# A nanobody against ParM

On the chromosome segregation protein ParM, this nanobody covers a largely helical surface bordered by loops and strands. Its CDR loops lie against the helices, while its framework also reaches the border. None of these binders has been made or assayed: structures and outcomes alike are computed.

Target: MRMSTVQKDILLLLYEHSGRGNQAVSFSAISMFTLLNQHRARPVPVTDFRRACHKLLAIGLVEKYRDEQSQKVVFRLSAEGKTSASLLYCR

Starting binder: QVQLQESGGGLVQAGGSLRLSCAASGTIFGIHVTGWYRQAPGKERELVASINTGGRTIYADSVKGRFTISRDNAKNTVYLQMNSLKPEDTAVYYCAVTDIKRGGRLRITVYWGQGTQVTVSS

In silico complex, binder last:
């Protein structure tokens, strides 16, 4: 399956922040969206970001859950997502 | 290549304050994001606050109004001022620098510090 540029960016952002799978790290949707757009000359619209997140969830490369303390939905890389990101990230 | 040294952690009573520092050494060029993350036992590491080279900040909702992130570019140091501390703020706090390059293929590099313990007693 071919991934969009936004899907690849999200996957690699999570992968690198997790120490390439060595640490469990989670992000709120707002944190991911803001980090994704931090250095872009033309920011990704929120609708494109949401669509990319839904696709990554649907194909099982990211997982979402509700943090019980904050009641916020957070995202993390799945085991399958770590494998996919390592293959995508290769130079 | 980049080394990060956190300091300022410790034991504090609820309602108290601490100031964390993250001093960077080595080569950091261009635009990057520096963030504070925290990890309590049995939980995943979460973003607390971040600041980019232009000064734009992000805060986790749980710390908004209580924590302030700031940067001293002359010292290559980022600070986290933590006020009105609560027992649930107890965690190891980690500094991280994220370097994002978009020439050709996206390249993301994250440098982590070793962490500093913050303990808030009730």

Numbering is sequential along each chain and follows no antibody scheme. Each trial modifies the baseline, the best design so far, and is compared with it.

## The CDR loops and the target helices

Trial 1. Assume H32F/N52K/I108V is introduced, one replacement in each CDR. Is binding predicted to drop?

Result: Yes, it is predicted to drop. In the baseline, binder H32 grazes target H39, N52 rests against target Q38, and I108 lies on target L12, L13 and E16. The variant cannot be placed reliably, so the cause stays open.

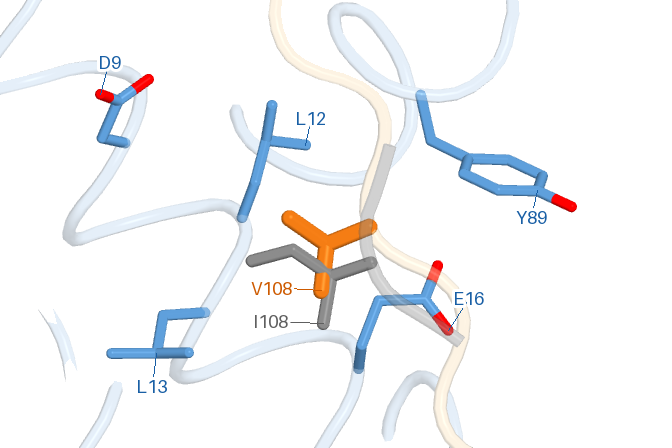
I108V near target L12, L13 and E16, with the old side chain gray, the new one orange and target residues blue. Only one of the repeated predictions is pictured each time, with dashes for its possible hydrogen bonds; the discussion ignores those that don't recur across predictions.

Trial 2. True or false: I31L/I58M/I108K and the baseline are predicted to bind about equally?

Result: False; the variant is predicted to bind worse. Binder I31 and I58 originally touch target H39 and T34, respectively. No dependable model emerges. Putting a charge at 108 beside target leucines may hurt, but the replacements are not separated here.

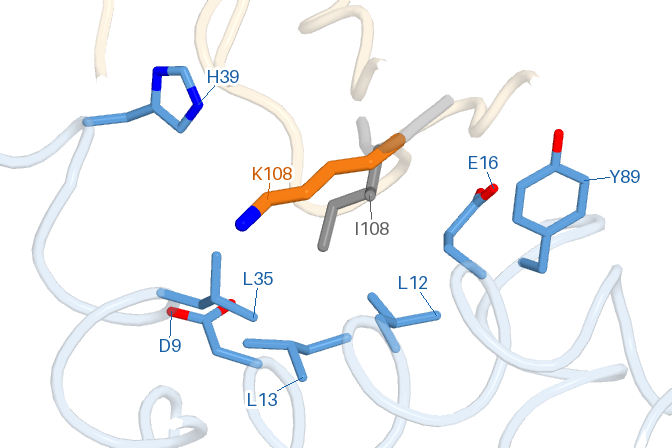
I108K beside target L12, L13, E16 and Y89.

## Around target Q38 and H39

Trial 3. Is T98S, in CDR3, likely to gain or lose affinity?

Result: It is likely to gain, and becomes the baseline. Threonine touches and hydrogen-bonds to target H17; serine does both with target H39 instead. Shedding a methyl group may let the hydroxyl change partners. Meanwhile, binder R102 loses a salt bridge to target D9 but escapes the like charge of target R40.

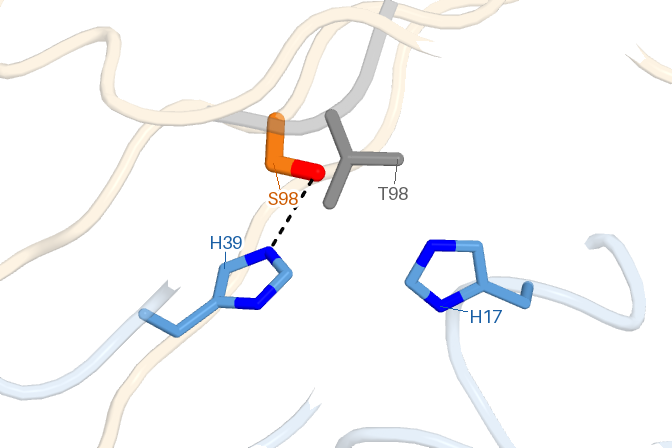
T98S with target H17 and H39.

Trial 4. Would S50E/R56Y/R105K be expected to raise or lower binding?

Result: Most likely lower it, and sharply. In the baseline's CDR2, S50 and R56 hydrogen-bond to target Q38, while R105 in CDR3 bonds to the backbone of target L88. Crowding near Q38 is conceivable, but the variant's placement is too uncertain to tell.

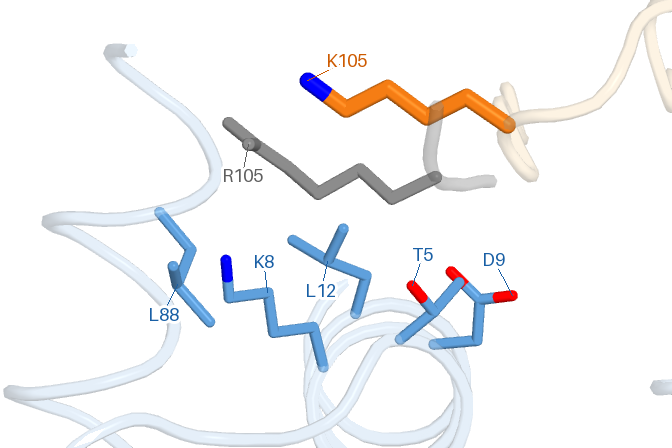
R105K near target K8, D9 and L88.

Trial 5. Can you tell whether S98N loses or gains affinity?

Result: It is predicted to lose a great deal, and no clear binding mode remains. Asparagine can form hydrogen bonds too, but its larger amide may not fit where serine meets target H39. Of the three residues compared at 98, the smallest fares best.

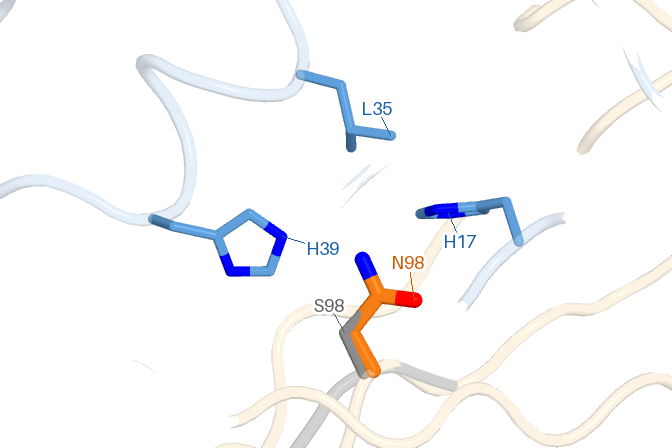
S98N among target H17, L35 and H39.

Trial 6. Suppose CDR3 receives R102T. Is binding predicted to drop?

Result: No, it is predicted to stay about level, and the baseline keeps R102. By now this arginine only brushes target H39 and A41, and threonine makes no lasting contact, so there seems little to lose.

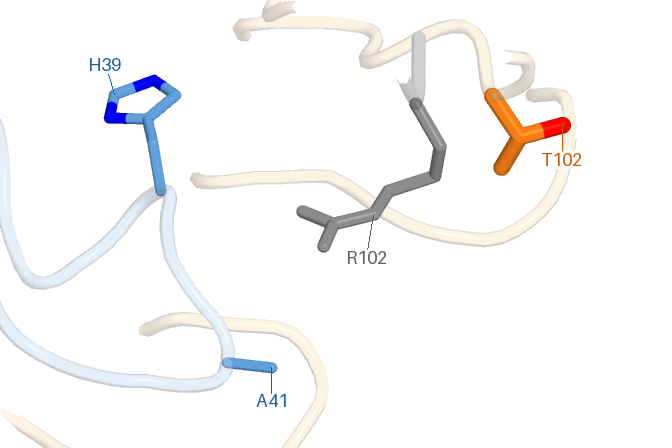
R102T near target H39 and A41.

Trial 7. True or false: V33K/I51Q/I108S matches the baseline in predicted binding?

Result: False; its predicted binding is far worse. Binder V33 normally sits against target Q38 and H39, I51 skims that same Q38, and I108 touches target L13, E16 and H39. Making all three polar may spoil the packing, though no trustworthy model shows how.

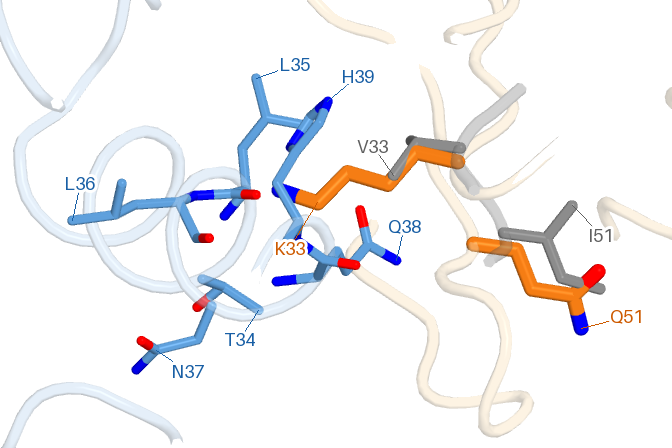
V33K/I51Q laid onto the earlier design's pose, near target L35, Q38 and H39.

## CDR3 along target D9 to H17

Trial 8. Should we expect K101R/R105L to raise or lower binding?

Result: Raise it, most likely, and both replacements carry forward. Binder position 101 has no persistent contact before or after. At 105, arginine's hydrogen bond to the backbone of target L88 gives way to leucine packing against target D9, L13 and H39. That nonpolar surface plausibly helps, although R105L is not tested alone.

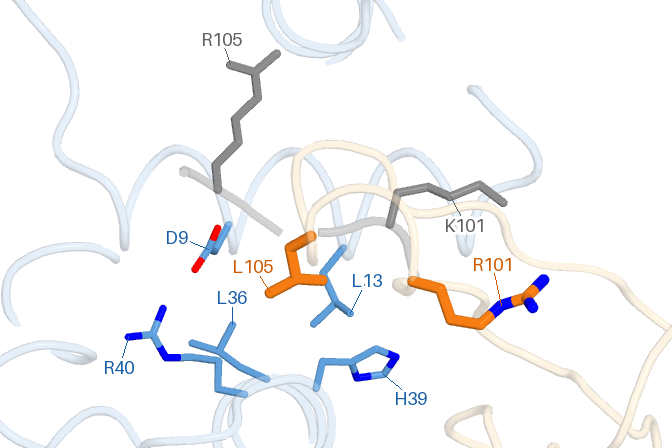
K101R/R105L near target D9, L13 and H39, with the old binder laid onto the new pose.

Trial 9. Would you say V110T loses or gains affinity?

Result: It loses heavily in predicted affinity. Valine lies against target E16 and H17. Threonine, similar in shape but polar, adds a hydrogen bond to E16 and leaves H17, while binder S98 loses its bond to target H39. The new bond apparently cannot repay such losses.

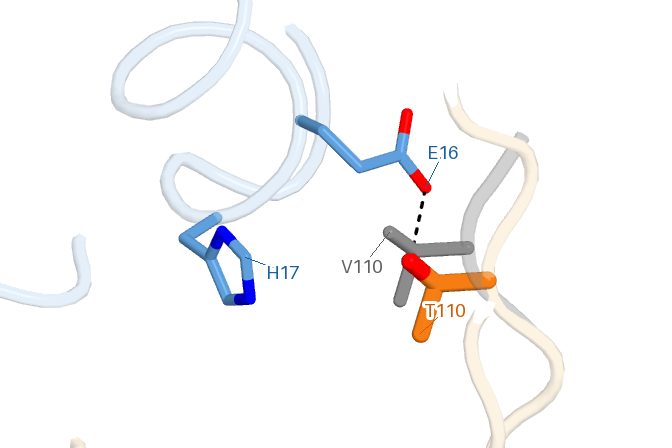
V110T beside target E16 and H17.

Trial 10. Assume I108K is introduced alone. Is binding predicted to drop?

Result: Yes, a steep drop is predicted, with no convincing arrangement of the complex. Baseline I108 touches target E16, and its backbone hydrogen-bonds to target Y89. The glutamate might seem to invite lysine, but a long, charged side chain probably suits the neighbouring leucines poorly.

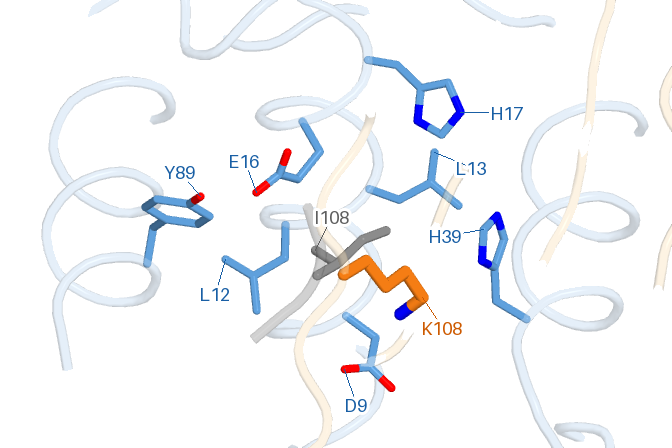
I108K among target L12, L13, E16 and Y89.

Trial 11. True or false: S50H/I100Q/V110T leaves predicted binding about the same?

Result: False; it is predicted to be far weaker. Binder H50 packs against target L35 and Q38, which serine only grazes, and hydrogen-bonds to the latter. Q100, like isoleucine, touches target H39. Yet T110 again leaves target H17, and binder S98 again loses its bond. Given trial 9, V110T could explain the decline.

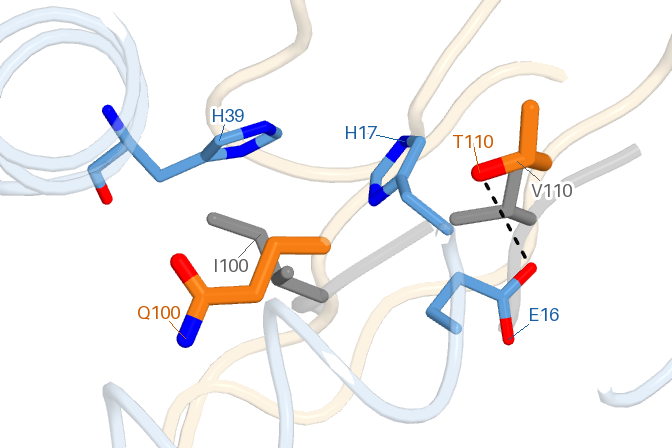
I100Q/V110T with target E16, H17 and H39.

Trial 12. Is T57N/L106I/I108H likely to gain or lose affinity?

Result: It is likely to lose. Binder H108 touches target L12 and E16 but lacks the backbone bond to target Y89. Position 106 loosens against target L12, and 57 loses its faint contact with target Q38. Framework Y37 also stops packing against target H17 and F27, suggesting a wider disturbance.

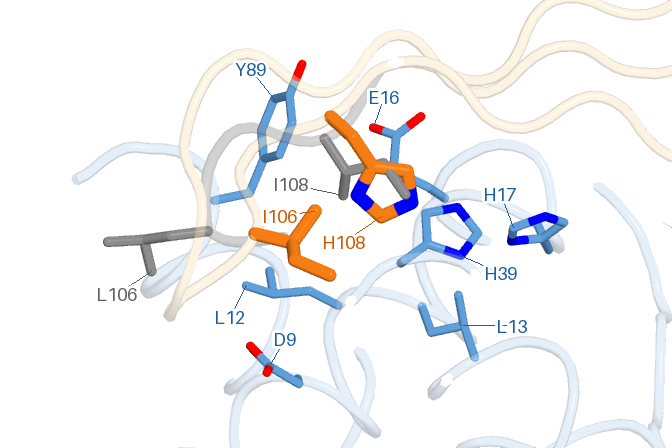
L106I/I108H near target L12, E16 and Y89.

## CDR2 and the other binding loops

Trial 13. Would I58L be expected to raise or lower binding?

Result: Raise it, most likely; L58 joins the baseline. Both isomers touch target T34 and L35, but leucine reaches target S31 in place of Q38. Its branching may suit this helix better. Binder N52 also gains a hydrogen bond to the backbone of target Q38, and D61 a salt bridge with target K72.

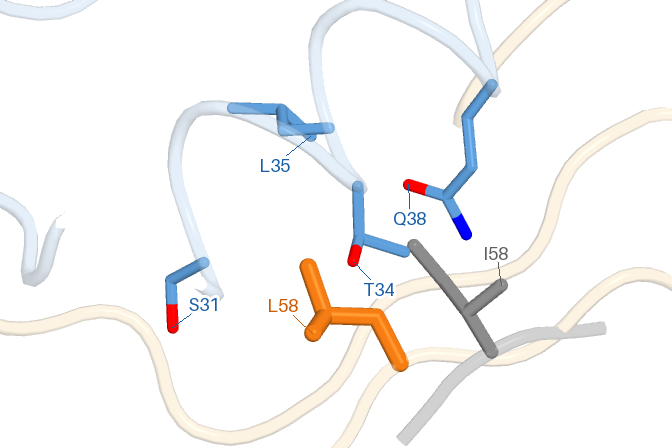
I58L against target S31, T34, L35 and Q38.

Trial 14. Can you say whether the binder loses or gains affinity with T34M/G54S/R56S?

Result: It is predicted to gain, and all three are kept. Binder positions 34 and 54 have no stable target contact in either form. S56 retains arginine's backbone hydrogen bond to target Q38 but not its packing. These contacts do not explain the gain.

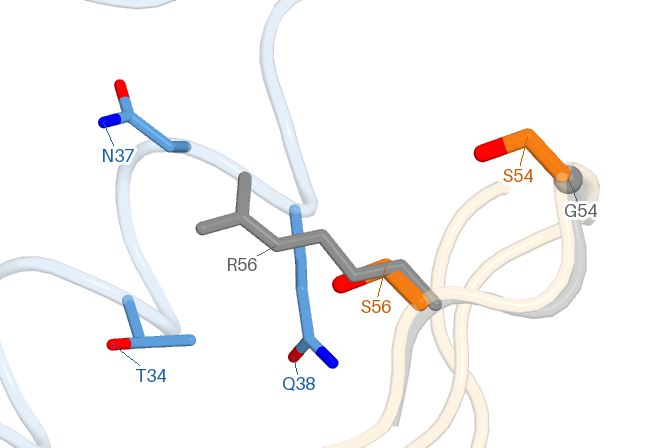
G54S/R56S near target T34, N37 and Q38.

Trial 15. Suppose H32N/G104R/I108T is introduced. Is binding predicted to drop?

Result: No, it is predicted to rise, making this the baseline. In CDR1, N32 hydrogen-bonds to the backbone of target H39, whereas histidine only skims target Q38. Position 104 still has no settled contact. T108 touches the target lightly and loses the bond to target Y89, while binder R107 gains one to the backbone of target L88. No single replacement can be credited, but isoleucine at 108 appears dispensable in this setting.

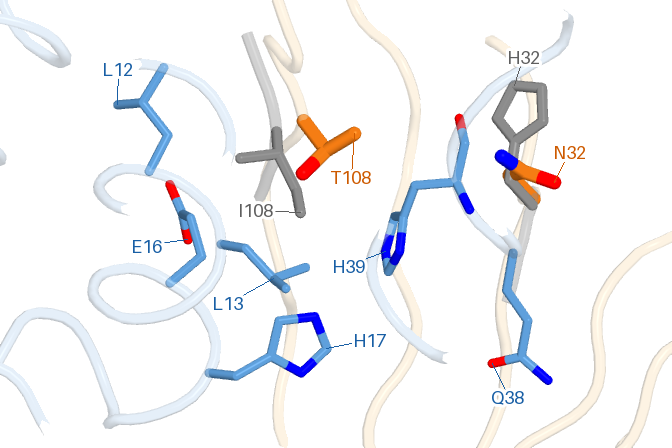
H32N/I108T with target E16, Q38 and H39.

Trial 16. True or false: L58K and the baseline are expected to bind about equally?

Result: False; the variant is expected to bind far worse and finds no credible placement. Leucine covers target S31, T34 and L35, where a lysine would probably have to bury its charge without a partner.

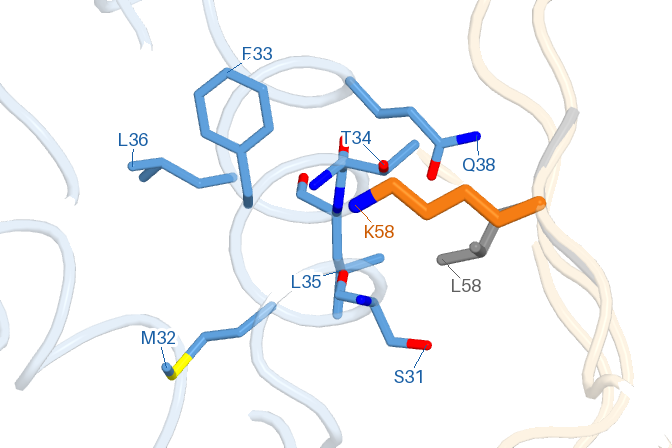
L58K laid onto the earlier design's pose, beside target S31, T34 and L35.

## The whole interface

The best design comes from trial 15 and is predicted to bind far better than the start. It carries H32N/T34M/G54S/R56S/I58L/T98S/K101R/G104R/R105L/I108T.

Final binder: QVQLQESGGGLVQAGGSLRLSCAASGTIFGINVMGWYRQAPGKERELVASINTSGSTLYADSVKGRFTISRDNAKNTVYLQMNSLKPEDTAVYYCAVSDIRRGRLLRTTVYWGQGTQVTVSS

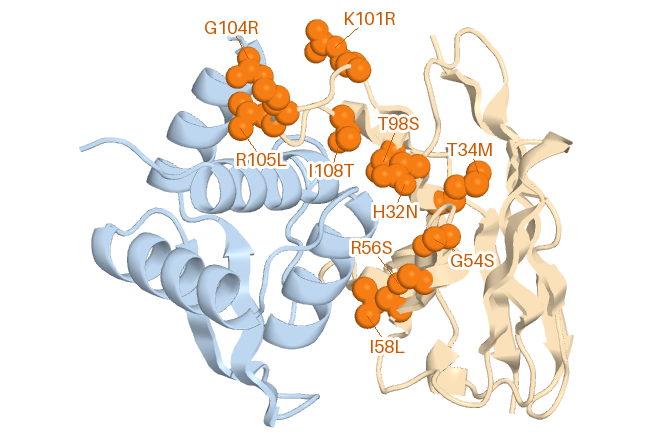
The final complex, with the target pale blue, the binder pale orange and side chains that differ from the start as orange spheres.

What, then, does ParM want? The single replacements give the clearest answer: the predictions favor a small hydroxyl side chain at binder 98 facing target H39, leucine at 58 against target T34 and L35, and nonpolar valine at 110 over target E16 and H17. Less directly, they favor hydrogen bonds from binder N32, S50, N52 and the S56 backbone to target Q38 and H39.

The framework, unvaried here, supplies the other main contacts. Its Y37, L47 and W112 cover target H17 and F27, while its acidic E44 and D61 pair with target R76 and K72.

The predictions argue against lysine at binder 58 or 108, asparagine at 98 and threonine at 110, and against buying an extra hydrogen bond at the cost of packing on target H17.